Designing a nanobody against a DUF7009 family protein

Let's begin with a threonine at the end of a helix, where two loops of our starting nanobody meet. It belongs to the target, a DUF7009 family protein from Flavobacteriaceae, and the site around it takes in several strands and loops. All the structures and binding effects here are predicted by computer, and none has been measured in a laboratory.

The target: MKVRIKGNSIRMRITKTEVSQFCKTGYIQEETQFINSTFTYALISQADALEMTATFEDNKLIIVLPLGSIEDWENSKKVGFSHSISLTDGKKLSLLVEKDFTCLEDRGEDESENYPNPKLQH

The starting nanobody: QVQLVESGGGLVQAGGSLRLSCAASGRTSSILAMGWFRQAPGKEREFVAAIDLILSKPYYADSVKGRFTISRDNAKNTVYLQMNSLKPEDTAVYYCAASEKRFYLSEEEEYDYWGQGTQVTVSS

Predicted structure:
């Protein structure tokens, strides 16, 4: 499971196995351990949720998906879900949750902007 | 492998209170929700209350809302049912249940593990 935070934009990417567990249980998380605390980032489904939301409380970053949105997601072609939440002063919080498609690393140019990879035939 | 042990049942007069406890042991890290169901003689088992352990969010059957409170003690893997203003129709065997899912907590089929039950008897 991966999280990217860039200003008022949050993206979570989850693997095929994590999508399966999430669709089966309604919960997936990952933790980053610090000396005196643990940062948790999680994806949950909720039957009474009407729209995608996010909260940050007690060192937990949680994105909530409506349960109806994720029915059959594991087996569908749908890559993910996005929503923008209106904040005060006209600001927005952009949310993106998507399947993490593993790139076959023949070449690093698609992700390695800082480290050029040799082109390899595998 | 989760085991659930209920306690706190007994005989009480109408209008009285009881507190049920459910202690979970074993591989409890996979448990996402816990709940209480009850079964009166000759009746089907019915939903009473549940708690989503991720959000600490409680759910109640309409028949107990405002009288019963479900709570948790995260340090002890224990869930409580505080039952106030008890009525004779609350007489039943109360079962603790635990789920590795968090979709439909009022539905019996959601729950993977069950306790042995504790008798609650409310006399007039």
């Amino acid at each position: 499971m991966k999280v990217r935070i860039k200003g008022n934009s949050i993206r979570m990417r989850i693997t095929k196995t994590e999508v399966s567990q999430f669709c089966k249980t309604g919960y997936i998380q990952e933790e980053t351990q610090f000396i005196n605390s643990t940062f948790t980032y999680a994806l949950i489904s909720q039957a009474d949720a009407l729209e995608m939301t996010a909260t940050f409380e007690d060192n937990k970053l949680i994105i909530v998906l409506p349960l109806g949105s994720i029915e059959d997601w594991e087996n569908s072609k749908k890559v993910g879900f996005s929503h923008s939440i209106s904040l005060t002063d006209g600001k927005k919080l952009s949310l993106l949750v998507e399947k993490d498609f593993t790139c076959l690393e023949d070449r690093g140019e698609d992700e390695s902007e800082n480290y050029p990879n040799p082109k390899l035939q595998h | 492998q989760v085991q659930l042990v209920e306690s706190g049942g007994g005989l009480v007069q109408a209008g009285g209170s009881l507190r049920l406890s459910c202690a979970a042991s074993g591989r409890t890290s996979s448990i996402l929700a816990m709940g209480w169901f009850r079964q009166a003689p000759g009746k089907e088992r019915e939903f009473v209350a549940a708690i989503d352990l991720i959000l600490s969010k409680p759910y109640y059957a309409d028949s107990v809302k405002g009288r019963f409170t479900i709570s948790r003690d995260n340090a002890k893997n224990t869930v409580y049912l505080q039952m106030n203003s008890l009525k004779p129709e609350d007489t039943a065997v109360y079962y603790c249940a635990a789920s590795e899912k968090r979709f439909y907590l009022s539905e019996e089929e959601e729950y993977d593990y069950w306790g042995q039950g504790t008798q609650v008897t409310v006399s007039s």

Numbering runs sequentially along each chain, without an antibody scheme. Each trial makes two swaps in the parent, meaning the best binder so far.

Trial 1. We start in CDR3 with E100L/K101R. Both old residues graze target T25, and the lysine also brushes target K24. The pair comes out ahead in the prediction and becomes the parent. Binder R101 now rests against T25, while L100 still hardly reaches it. Closer packing may explain the gain, though removing a negative charge could also contribute.

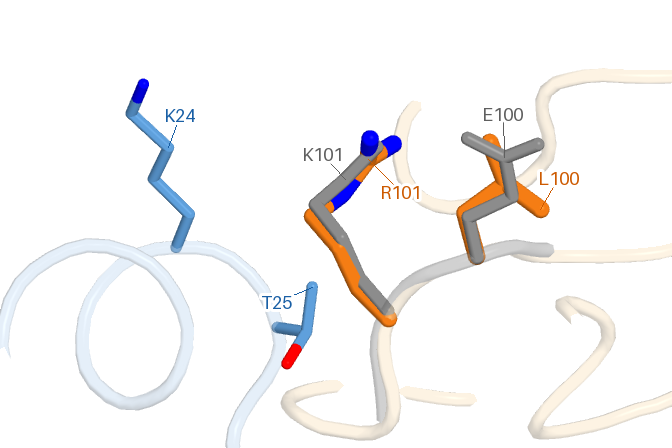
K101R and E100L near target K24 and T25, with old side chains in gray, new ones in orange and target residues in blue. Throughout, dashed lines are the polar contacts of just the one model drawn; some don't hold up in repeat predictions, and the text doesn't count them.

Trial 2. Next is L32Y/F103L. The CDR1 leucine lies against target T25 and Y27, and the CDR3 phenylalanine covers target K24, T25, G26 and L67. This variant is far less likely to bind, by the model. It has no reliable placement on the target, so crowding by the larger tyrosine or a poor fit of the new leucine can only be guesses.

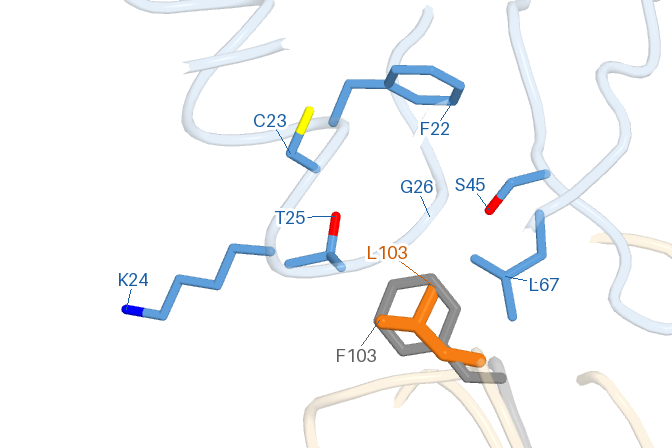
F103L beside target K24, T25, G26 and L67.

Trial 3. In L55F/F103L, the same CDR3 swap accompanies a change to a CDR2 leucine that touches target I44. The combination is expected to hurt badly, and the model cannot place it with confidence. Suspicion falls on F103L, shared with the previous trial, but each time its partner adds a bulky ring that could be responsible.

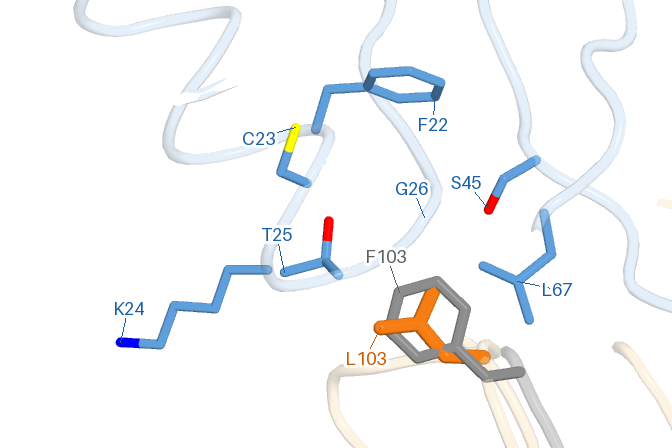
F103L with target F22 through G26, S45 and L67.

Trial 4. I54V/L55Y changes two CDR2 neighbors, which sit against target Y27 and I44 respectively. The prediction puts this pair far behind, with no dependable complex to inspect. A ring at binder position 55 may be too large for this strand surface, or valine may fall short of the target's tyrosine.

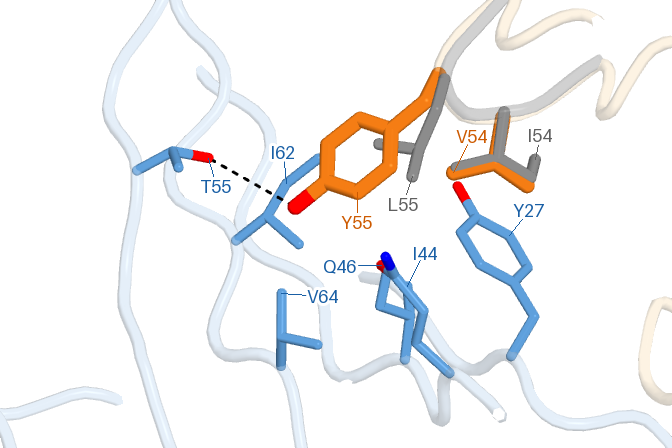
L55Y and I54V near target Y27, I44, Q46 and I62.

Trial 5. Now take R101S/R102G. The first arginine leans on target T25. The second pairs its backbone with that of T25, touches target G26 and I44, and hydrogen-bonds to the backbone of target S45. Together the swaps are predicted to diminish binding sharply, and no convincing bound arrangement emerges. Such small residues plausibly give up packing and leave the loop too flexible.

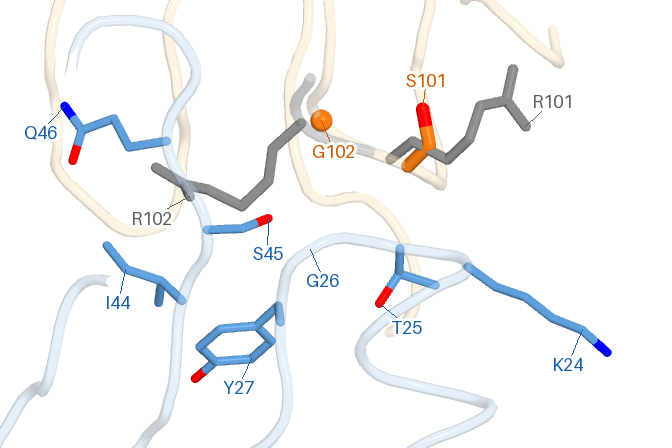
R102G and R101S laid onto the parent's pose, near target T25, G26, I44 and S45.

Trial 6. S30G/R102N replaces that same arginine between target T25 and S45, along with a CDR1 serine that has no lasting target contact. The variant comes out far ahead in the prediction and is our new parent. Binder N102 keeps the arginine's hydrogen bonds and its contact with target I44, and adds a bond from its own backbone to S45. Nearby, binder I54 gains target I44, and binder L55 gains target I62. A compact polar residue probably lets both loops settle closer, although G30, still out of contact, could act indirectly.

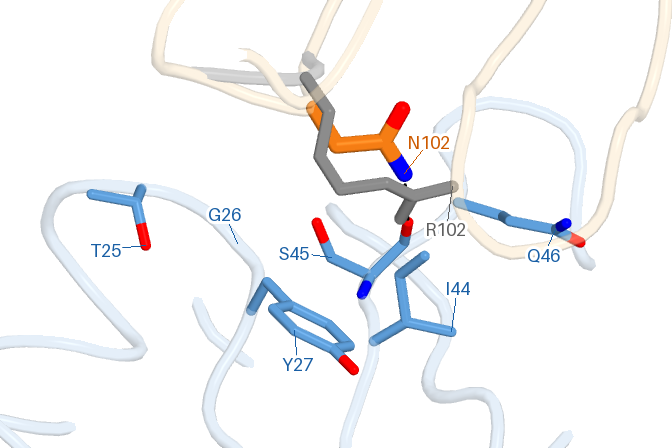
R102N among target T25, G26, I44 and S45.

Trial 7. With R101M/N102E we change the arginine on target T25 and the asparagine linking target T25, I44 and S45. By the model, binding becomes much less likely, and the nanobody's position is uncertain. Glutamate may be costly here, since it would put a charge beside hydrophobic I44 and its side chain cannot donate a hydrogen bond. The methionine's share is unknown.

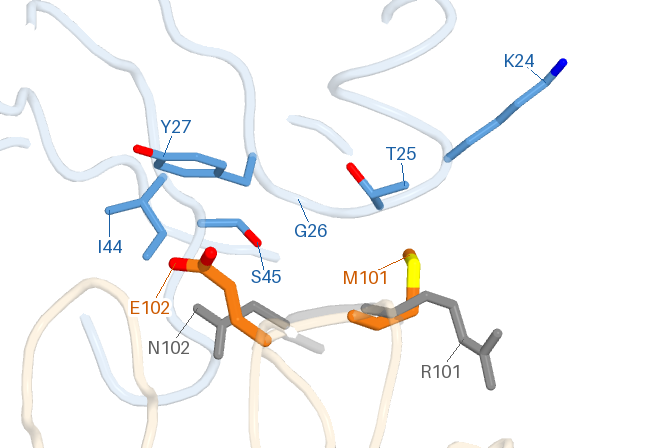
N102E and R101M superimposed on the parent's pose, beside target K24, T25, I44 and S45.

Trial 8. Consider L55Q/Y104A. The leucine contacts target I44 and I62, while the CDR3 tyrosine lies on target A47 and L67 and hydrogen-bonds to target E71. These swaps are expected to hurt a great deal. Binder Q55, D52 and Y59 all gain hydrogen bonds to target Q46, but the alanine only skims A47, and binder L32 and N102 lose contacts. The new polar bonds apparently cannot repay the lost packing.

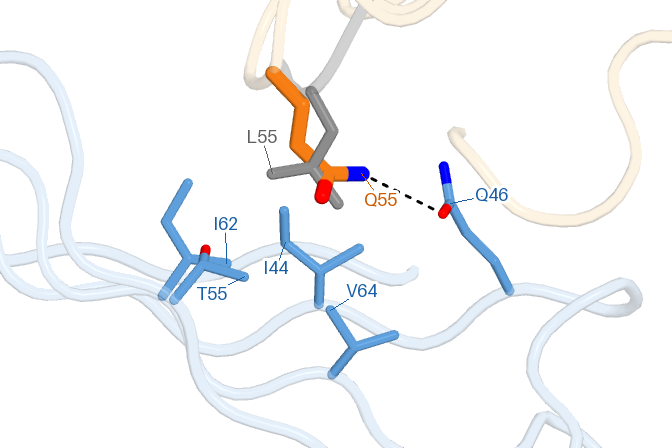
L55Q near target I44, Q46 and I62.

Trial 9. K57H/E108A replaces a CDR2 lysine, salt-bridged to target D48, and a CDR3 glutamate with no regular partner on the target. The pair is predicted to boost binding, and we carry it forward. The histidine lies against target Q46 and D48 and hydrogen-bonds to the latter, which binder Y59 now touches too. A ring that both packs and bonds may suit this edge better than a flexible charge, though E108A may contribute.

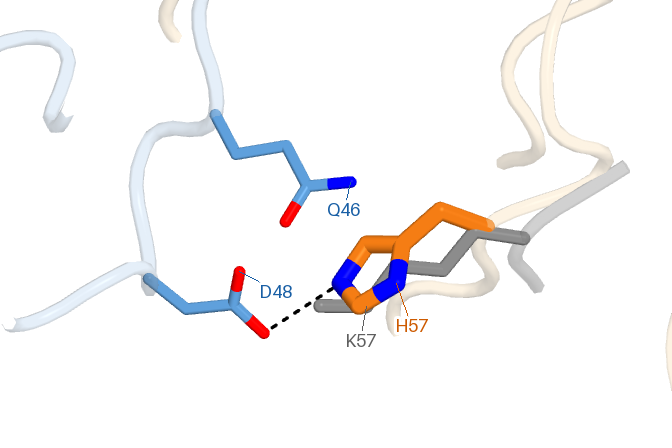
K57H beside target Q46 and D48.

Trial 10. H57K/N102R restores two starting residues, replacing the histidine on target Q46 and D48 and the asparagine on target T25, I44 and S45. It lands far behind the parent in the prediction. The salt bridge returns, but the extra bond to S45 goes, as do the contacts that binder I54, L55 and Y59 had gained. This fits the idea that a long arginine keeps CDR2 from settling.

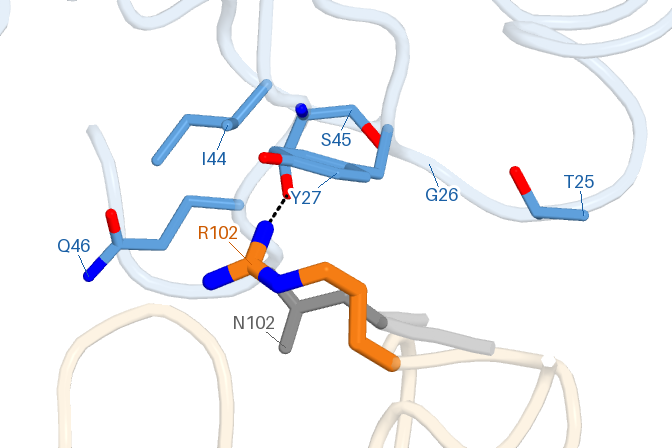
N102R among target T25, G26, I44 and S45.

Trial 11. L32I/N102Q reshapes the leucine on target T25 and Y27 and adds one carbon to the asparagine between target T25 and S45. A large drop in binding is predicted. The isoleucine keeps Y27 but loses T25, while the glutamine retains all the asparagine's contacts and adds target G26. Exact shape may matter at either position, but the contacts hardly explain so large an effect.

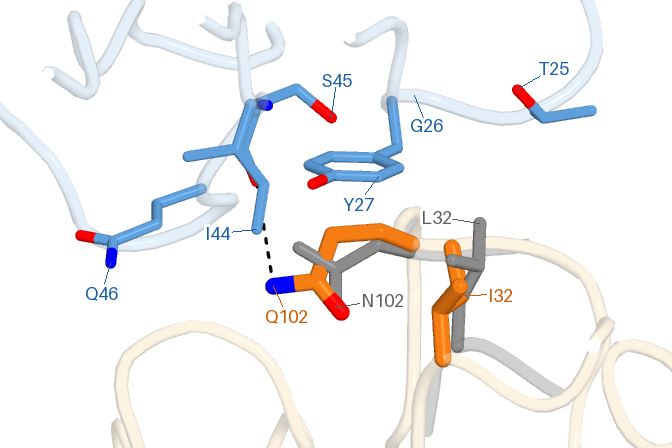
N102Q and L32I near target T25, Y27, I44 and S45.

Trial 12. In L32W/Y59N, the outgoing leucine touches target T25 and Y27, and the outgoing CDR2 tyrosine touches target D48. The model finds this variant far less likely to bind and offers no trustworthy complex. Tryptophan may overfill the leucine's space, and removing the tyrosine ring may cost packing as well.

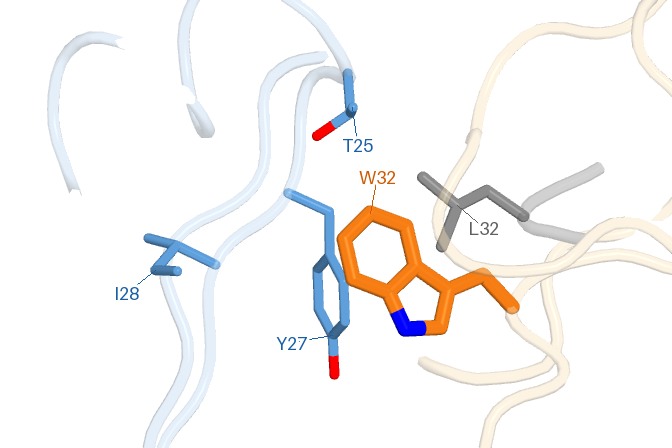
L32W beside target T25, Y27 and I28.

Trial 13. H57K/R101K puts lysines in place of the histidine on target Q46 and D48 and the arginine on target T25. This comes out behind in the prediction. Binder K101 still meets T25 and K57 regains its salt bridge, but the packing on Q46 and D48 is lost, including that of binder Y59, which suggests H57K is the cause. Trial 10 shares that swap and falls further, hinting at a separate cost for N102R.

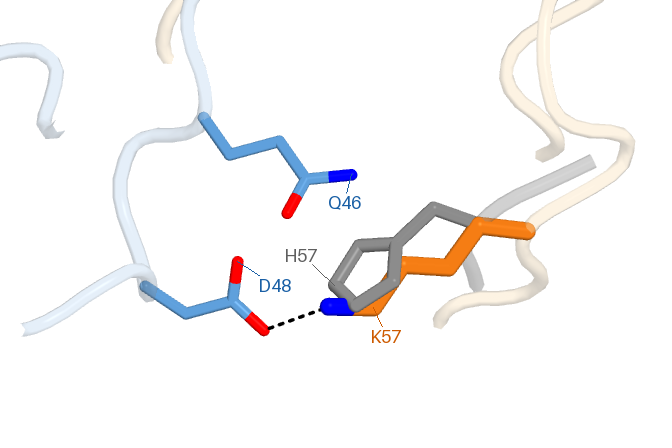
H57K next to target Q46 and D48.

Trial 14. D52R/F103K changes a CDR2 aspartate that grazes target I44 and Q46, plus the phenylalanine spanning target K24 through G26 and L67. It is expected to hurt severely. The arginine reaches Q46, and the lysine keeps T25 and L67 while bonding to the backbone of target C23. However, binder L32, I54 and H57 each lose a contact, so two long, charged side chains may disturb the wider fit.

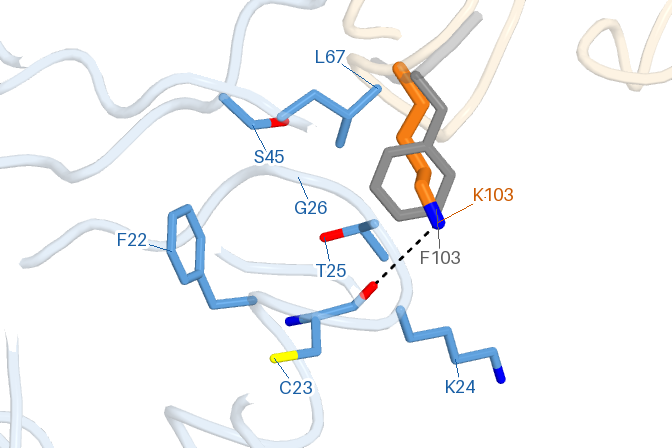
F103K near target C23, K24, T25 and L67.

Trial 15. For L32D/D52P, recall that the leucine rests on target T25 and Y27, and the aspartate just brushes target I44 and Q46. Predicted binding is greatly diminished, with no clear bound position. A charge probably substitutes poorly for leucine against an aromatic ring, and proline could distort CDR2.

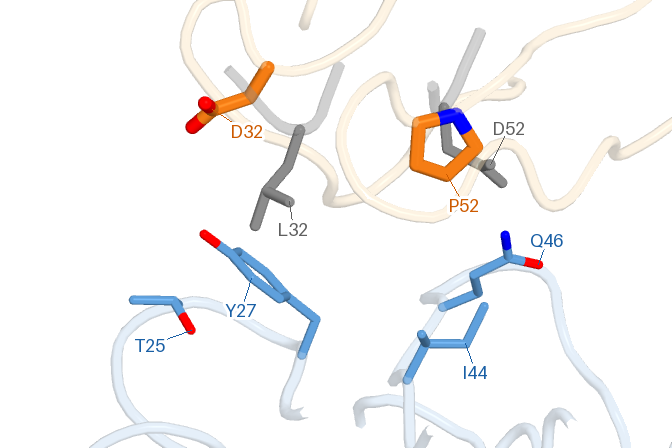
L32D and D52P with target T25, Y27, I44 and Q46.

Trial 16. D52E/F103V again changes the aspartate near target I44 and Q46 and the phenylalanine over target K24 through G26 and L67. The prediction comes out about level, so the parent stays. The glutamate now presses on I44 and binder Y59 gains target A47, while the valine keeps only L67, and binder L32 and N102 each lose a contact. Gains may offset losses, and in this pairing the ring at binder position 103 appears dispensable.

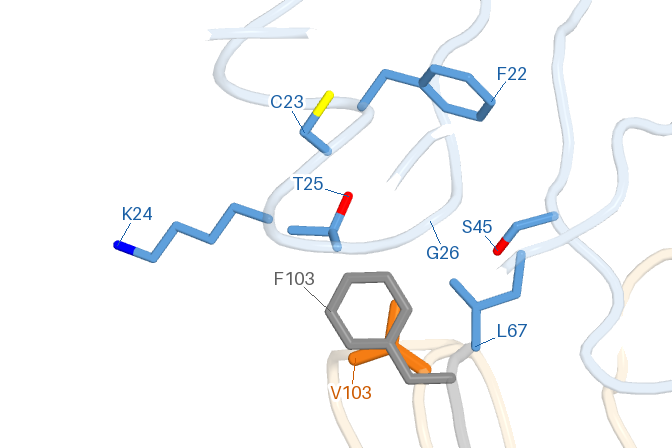
F103V beside target K24, T25, G26 and L67.

The best design overall is therefore the one from trial 9, carrying S30G/K57H/E100L/K101R/R102N/E108A. It comes out far ahead of the start in the prediction, with a confidently modelled interface.

Its sequence: QVQLVESGGGLVQAGGSLRLSCAASGRTSGILAMGWFRQAPGKEREFVAAIDLILSHPYYADSVKGRFTISRDNAKNTVYLQMNSLKPEDTAVYYCAASLRNFYLSEAEEYDYWGQGTQVTVSS

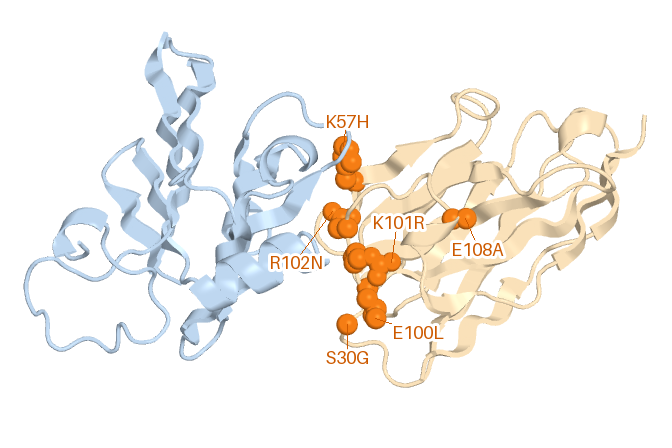
The whole final complex, with the target in pale blue, the binder in pale orange and side chains that differ from the start as orange spheres.

So what does this target want? Because the swaps come in pairs, preferences at single positions remain inferences. At the center, the predictions favor a compact, neutral asparagine at binder position 102, hydrogen-bonded to target T25 and S45. Around it they favor medium aliphatic side chains, binder L32, I54 and L55, covering target T25, Y27, I44 and I62, with binder R101 also resting on T25.

Toward the edges, they favor rings at binder H57 and Y59 against target D48, and binder Y104 reaching target A47, L67 and E71. Binder position 103 seems to want a hydrophobic side chain on L67. Phenylalanine serves, as does valine alongside D52E, though both leucine variants fall far behind.

The predictions argue against rings at binder positions 32 and 55, a charge at 32 or 103, and glycine or longer side chains at 102. Above all, they favor preserving close packing across all three loops over trading it for extra hydrogen bonds or a salt bridge.